# Side-chain swaps in a minibinder against a DUF952 protein

The target was a DUF952 domain-containing protein from Actinomycetes, possibly a single domain of it. Its binding site combined a helical stretch with nearby strands and loops, including the proline-rich end of the chain.

Target sequence: MIVHHVASAADWQAAVATGSYGTSTRGSSVVETGFVHAAHPHQVAGVLERYYADAREPLVLLVIDTGLLDCPVREEAATSGGERFPHLYGTVPVGAVLEVRPLPR

Starting 63-residue minibinder: MEYTAEEIREFLRFLREAFRDLLENPEYWIRASGGEEAYERYMAANKRFIRRLEARLAELERQ

Folding the sequences together gives this model.
Amino acid sequence: MIVHHVASAADWQAAVATGSYGTSTRGSSVVETGFVHAAHPHQVAGVLERYYADAREPLVLLVIDTGLLDCPVREEAATSGGERFPHLYGTVPVGAVLEVRPLPR
Amino acid sequence: MEYTAEEIREFLRFLREAFRDLLENPEYWIRASGGEEAYERYMAANKRFIRRLEARLAELERQ
Repeated sequence: MIVHHVASAADWQAAVATGSYGTSTRGSSVVETGFVHAAHPHQVAGVLERYYADAREPLVLLVIDTGLLDCPVREEAATSGGERFPHLYGTVPVGAVLEVRPLPR
Repeated sequence: MEYTAEEIREFLRFLREAFRDLLENPEYWIRASGGEEAYERYMAANKRFIRRLEARLAELERQ
């Protein structure tokens, strides 16, 4: 399955250097939250508006193949009764990222 | 930060594809989103973003 993740370009560059990506949402690590917060295509605009509205740094869209992950993937709501998003319960190996796209806002 | 017209076109293509899927499959997406209200929020967010980027692209191409 293909899922998407909004990342800062800097966090992605750091992941390339180490081989593994571990930021969940803007500034929160997978160590702190337990998962990387991903999205389906129709959810990406809302994520940018809700969580990255005031971001000044360059953002990229990571295109992730969940078949290449070592961790469970669960469709879950961040809040009770809220929108369901794919949560990746671990770090994302760089090799699982099929594409990195610029994210104009 | 400035983006090129091509970068904007690439992301517009992504957004338009997602929006078209929502538009063409309302019954499926209303059910998958957990109701009509959630579906309408996705529709609105995608439409707003598409219109914003279209305006930026038009501005860049006019200059």

All structures and binding outcomes described here came from computation, not measurement.

Initially, binder Y3, I8 and F11 gathered around target P104, while binder F14 lay against target H4, P41, V44 and L61. Binder A18, L22, W29 and Y42 surrounded target H42, and binder R48 and R52 formed salt bridges with target E49. Each candidate was made from, and compared with, the best design so far, called the reference.

## S33→L

The swap S33→L in binder helix 2 brought a large predicted loss. Serine had made no stable target contact, and the leucine candidate could not be placed reliably, so contacts did not explain the result.

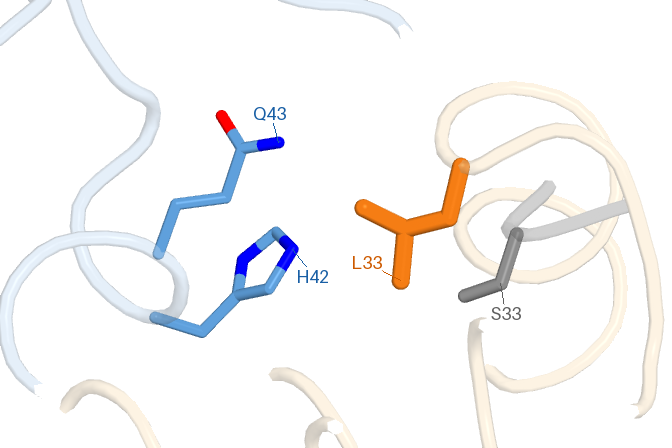
S33→L is shown with target H42 and Q43, with the old side chain gray, the new one orange and target residues blue. These views use one predicted model apiece and draw its polar contacts as dashes; a bond that most other predictions lack is treated as absent in the text.

## Y3→F + L53→M + R56→F

With Y3→F + L53→M + R56→F, the modelled interface deteriorated sharply. Binder Y3 had lain along target P102, L103 and P104 and hydrogen-bonded to the L103 backbone, whereas phenylalanine, lacking the hydroxyl, kept only P104. In helix 3, binder M53 retained target P104 but lost R105, and binder F56 gave up arginine's hydrogen bond to the R105 backbone. Losing these polar anchors probably mattered, although no swap was isolated.

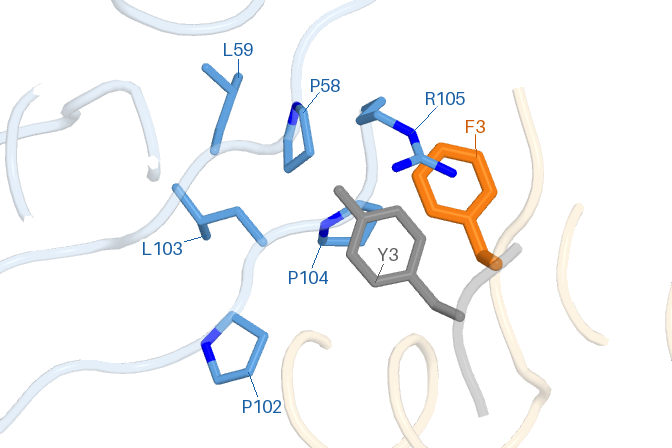
Y3→F is shown beside target P58, L59 and P102 to R105.

## Y3→K + L22→I + Y42→F

A large predicted loss followed Y3→K + L22→I + Y42→F, and no dependable binding arrangement emerged. Lysine removed the ring lying along the target's terminal loop, and isoleucine reshaped a side chain touching target H42. Binder Y42 had hydrogen-bonded to target Q43, which a phenylalanine side chain cannot do. Any of these could have contributed.

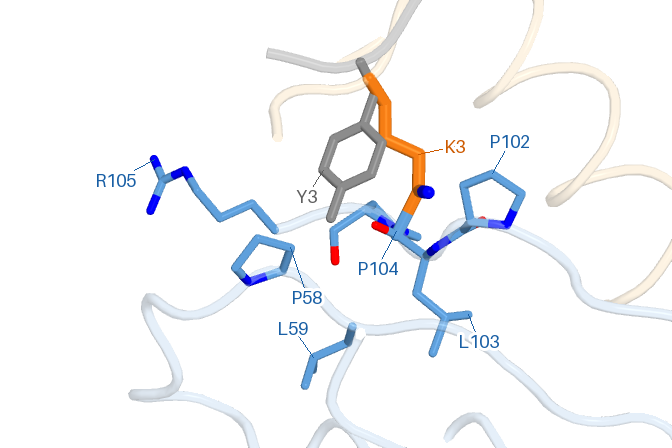
Y3→K appears with target P58, L59 and P102 to R105.

## Y3→L + R48→N + R52→Y

The candidate Y3→L + R48→N + R52→Y fared far worse in prediction, and its position on the target was uncertain. Besides losing the tyrosine, it replaced both binder arginines paired with target E49 by neutral residues, plausibly leaving that carboxylate poorly compensated.

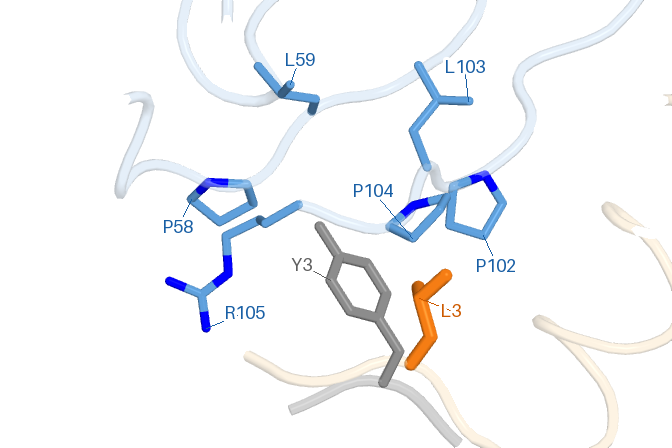
Y3→L is drawn with target P58, L59 and P102 to R105.

## L15→R

On its own, L15→R in helix 1 caused a large predicted loss. Leucine had only grazed target A45, and the new complex could not be modelled confidently. A long, charged side chain may have disturbed the binder's hydrophobic face or its own helix packing.

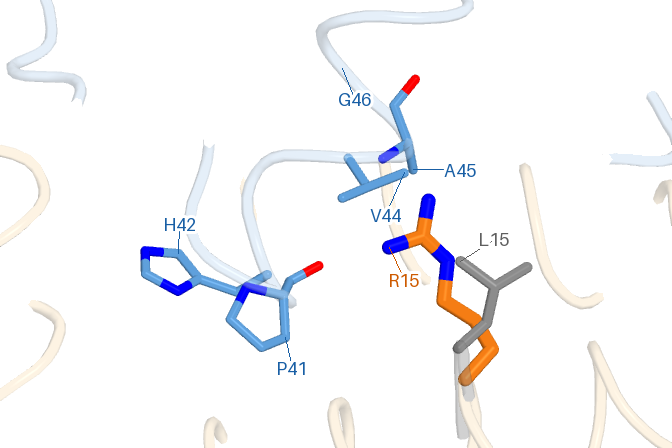
L15→R, laid onto the earlier design's pose, is shown with target P41, H42, V44, A45 and G46.

## I8→L

The modelled interface deteriorated with I8→L. Both isomers contacted target P104 from helix 1, but binder L53 lost its contact with that proline, and binder F49 lost target R105. The branching of isoleucine may therefore have helped position the neighbouring helix.

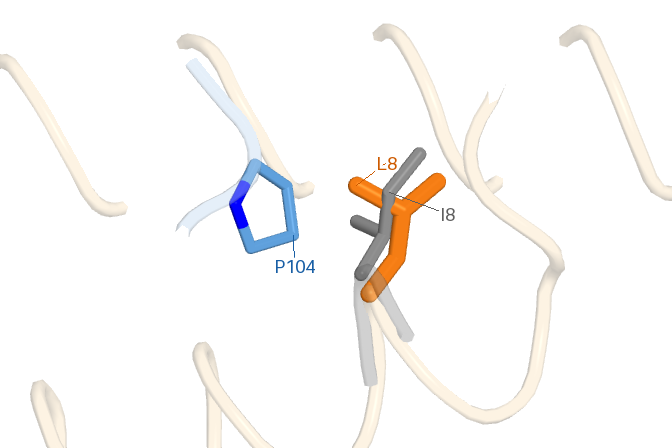
I8→L is shown beside target P104.

## M1→A + F49→I + R56→I

Combining M1→A + F49→I + R56→I gave a predicted loss. Alanine only brushed target R56 and P58, where methionine had rested on P58. Binder F49 had spanned target A45, L48, E49 and R105, but isoleucine reached only A45 and L48. Binder I56 lost the hydrogen bond to the target R105 backbone. The shorter side chains apparently covered the site less well.

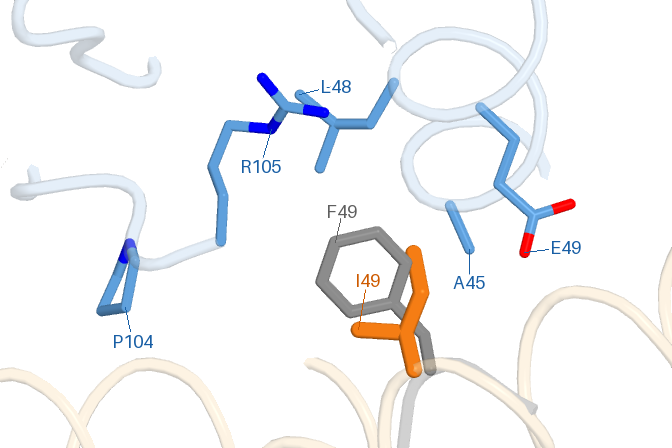
F49→I appears among target A45, L48, E49, P104 and R105.

## R52→Y + L53→S + R56→K

The helix 3 swaps R52→Y + L53→S + R56→K produced a large predicted loss and left the binder without a reliable placement. Tyrosine removed a charge facing target E49, serine removed nonpolar bulk against target P104 and R105, and lysine altered the donor to the R105 backbone. Their effects could not be separated.

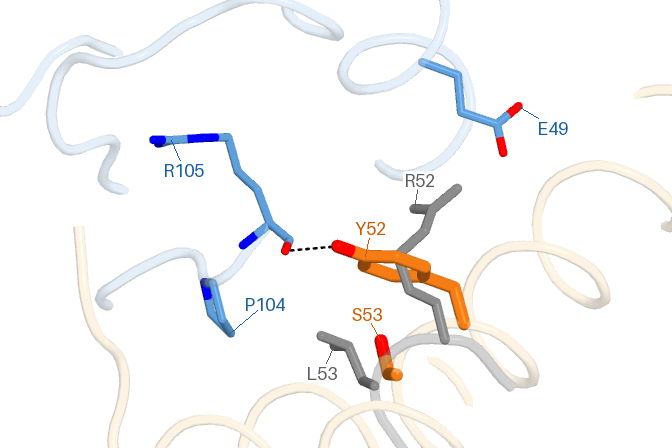
R52→Y + L53→S is shown with target E49, P104 and R105.

## M1→Q

M1→Q yielded a predicted gain and became the reference. Methionine had touched target P58, whereas glutamine made no lasting target contact. A polar residue may suit an exposed chain end better, but the contacts did not account for the gain.

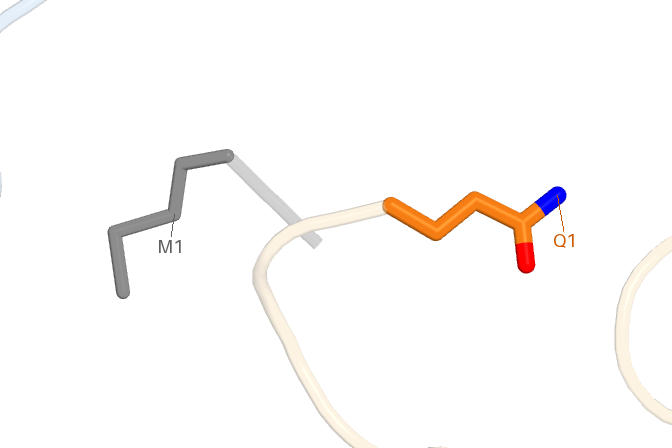
M1→Q is shown with the old binder laid onto the new pose and no target residue near enough to draw.

## Y3→F + R13→A + S33→L

Under Y3→F + R13→A + S33→L, the modelled interface deteriorated greatly. Binder F3 kept target L103 and P104 but lost P102 and the backbone hydrogen bond. Binder position 13 had no stable target contact before or after. Binder S33 had skimmed target G82 and E83, while leucine leaned on target H42. The missing tyrosine hydroxyl was again a possible cause, as was the leucine.

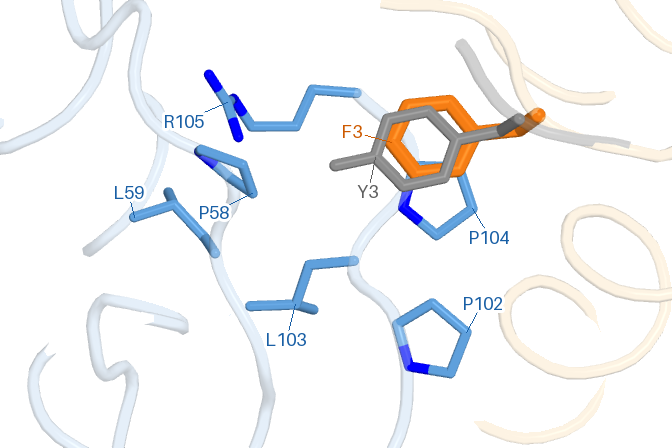
Y3→F is drawn against target P58, L59 and P102 to R105.

## S33→L with Q1 present

Applied alone to the reference carrying Q1, S33→L again gave a large predicted loss. Serine's faint contacts with target G82 and E83 gave way to an uncertain complex, suggesting that these surroundings accommodated leucine poorly.

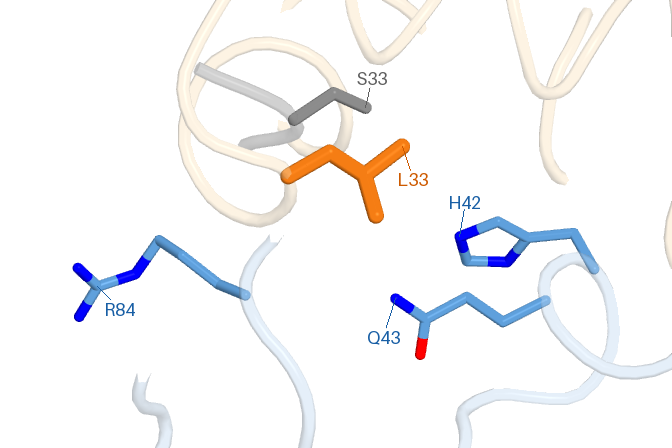
S33→L appears with target H42, Q43 and R84.

## E2→Q + A18→Q + F49→P

The modelled interface deteriorated severely with E2→Q + A18→Q + F49→P. Binder position 2 remained without a stable contact, and binder Q18 kept alanine's contacts with target P41 and H42. Proline, however, scarcely reached target A45 and E49, where phenylalanine had packed broadly. The binder shifted, its F11 losing target V44 and its F14 losing target H4 and L61. Proline lacks a backbone NH and may have distorted helix 3.

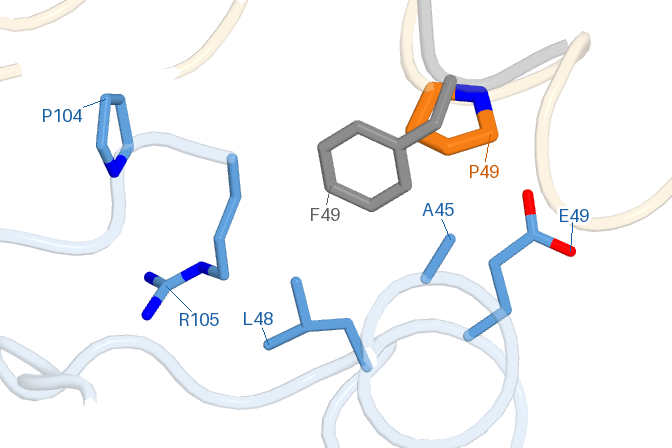
F49→P is shown with target A45, L48, E49, P104 and R105.

## F11→P + A32→L + Y42→F

For F11→P + A32→L + Y42→F, the predicted loss was large, and no trustworthy complex was obtained. Binder F11 had covered target V44, L48, L103 and P104, so proline removed a broad hydrophobic contact and probably strained helix 1. Enlarging binder A32, which had grazed target R84, or removing the hydroxyl of binder Y42 could also have contributed.

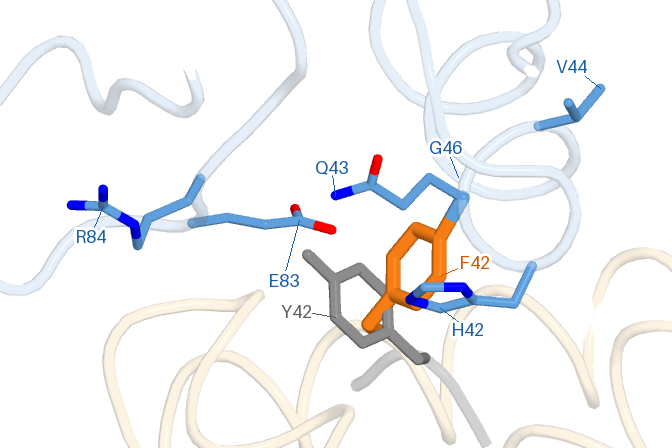
Y42→F is drawn among target H42, Q43, V44, G46, E83 and R84.

## A32→K + Y42→D + F49→L

The modelled interface improved with A32→K + Y42→D + F49→L, and all three swaps joined Q1 in the reference. Where alanine had hardly reached target R84, binder K32 lay against target H40 and E75 and formed a salt bridge with E75. Lysine suits such a spot, offering a nonpolar stem and a charged tip. Nearby, binder W29 gained target H40, binder A38 met target E83, and the backbones of binder S33 and target R84 formed a hydrogen bond.

Binder D42 still touched target H42 and Q43, but lost tyrosine's hydrogen bond to Q43 and its packing against target E83, now a nearby like charge. Binder L49 kept target A45 and R105 while losing L48 and E49. Binder F11 also lost target V44 and L48, and binder R56 packed less closely with target R105. The new helix 2 contacts plausibly outweighed these costs, though no swap could be credited individually.

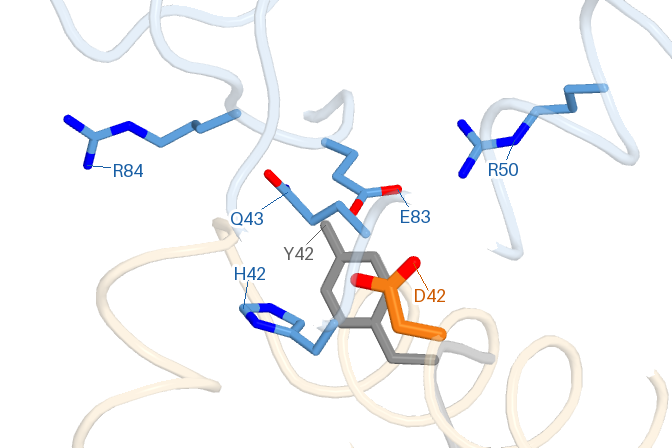
Y42→D is shown with target H42, Q43, R50, E83 and R84.

## I8→F + D42→H + L53→V

I8→F + D42→H + L53→V led to a large predicted loss. The binder's new histidine replaced the like-charge pairing with hydrogen bonds to target H42 and E83, although it left target Q43. Binder F8 reached target R105 as well as P104. However, binder V53 lost both of those residues, binder Y3 lost its hydrogen bond to target L103, and binder A38 left target E83. Disruption along the target's terminal loop may have outweighed the added bonds.

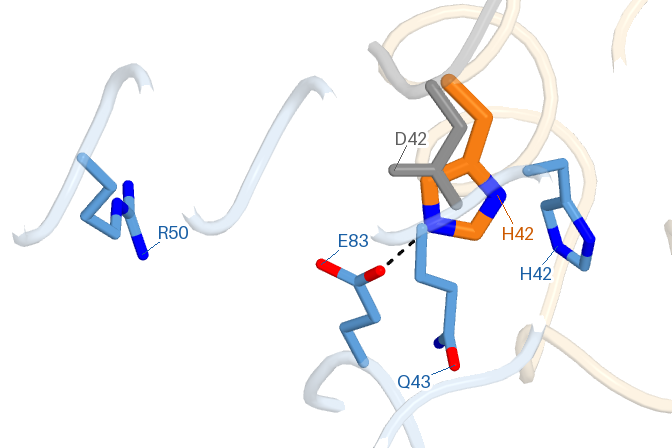
Binder D42→H appears with target H42, Q43, R50 and E83.

## S33→L with K32, D42 and L49 present

In this reference, S33→L left the prediction essentially unchanged and was not retained. Leucine preserved the backbone hydrogen bond to target R84 and added contacts with target H42 and Q43. Binder D42 gained a hydrogen bond to target H42, and binder N46 packed against it. The contrast with the earlier losses suggested that tolerance for leucine depended on its neighbours.

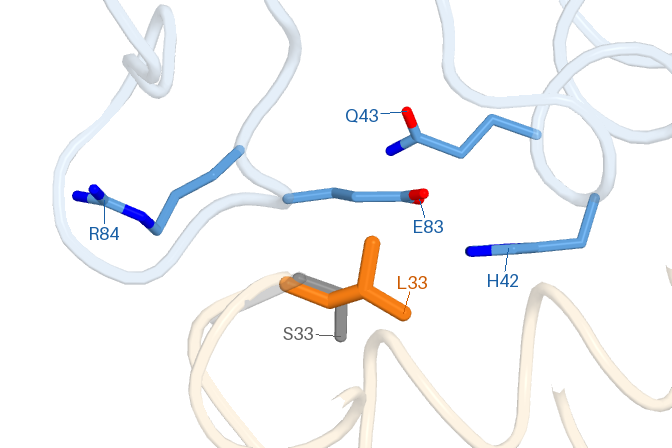
S33→L is drawn with target H42, Q43, E83 and R84.

## L49→I

L49→I brought neither a clear predicted gain nor a loss, and the reference stood. Isoleucine kept target A45 but lost R105, while binder F11 regained target L48 and binder D42 lost target Q43. These changes may have offset one another.

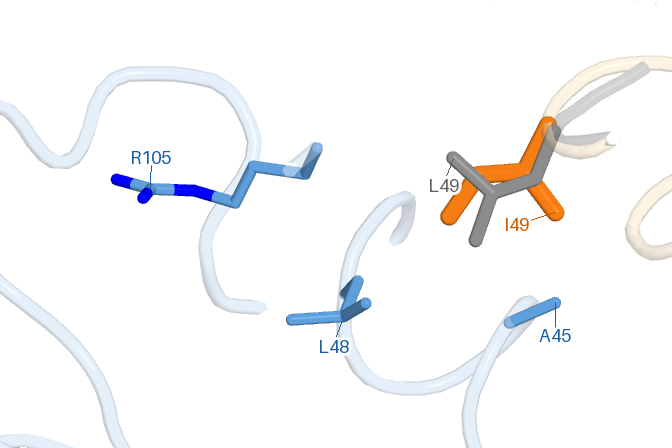
L49→I is shown beside target A45, L48 and R105.

## The final design and what the target favors

The best design carried M1→Q + A32→K + Y42→D + F49→L. It showed a large predicted gain over the start, with a confidently modelled interface.

Final sequence: QEYTAEEIREFLRFLREAFRDLLENPEYWIRKSGGEEAYERDMAANKRLIRRLEARLAELERQ

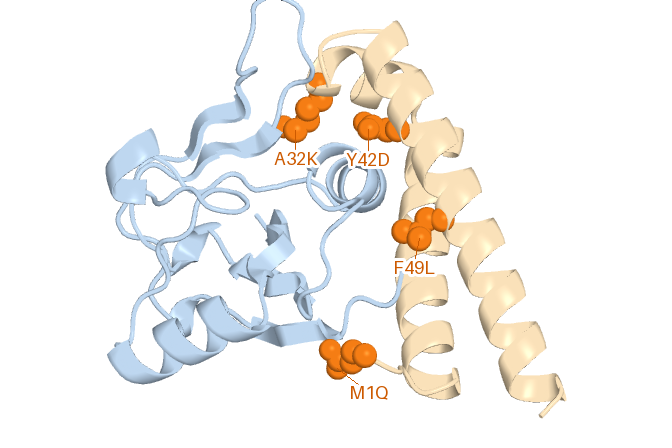
The final complex is shown with the target pale blue, the binder pale orange and side chains that differ from the start as orange spheres.

The predictions favored a binder that held the target's terminal loop, P102 to R105, through both nonpolar packing and hydrogen bonds to its backbone. Binder I8, F11 and L53 supplied packing, R56 a hydrogen bond, and Y3 both. Aromatic binder F14 covered the patch around target P41 and V44, although it was never varied, while binder A18, L22, W29 and N46 enclosed target H42. Positive side chains suited the acidic positions, with binder K32 at target E75 and binder R48 at target E49. Polar glutamine was preferred at binder position 1. Alongside K32, aspartate was accepted at binder position 42, and either leucine or isoleucine at 49.

The predictions disfavored arginine at binder position 15, leucine at 8, and combinations that put proline in a helix or replaced Y3, L53 or R56. Serine was the safer choice at 33, where leucine was at best neutral despite its added contacts.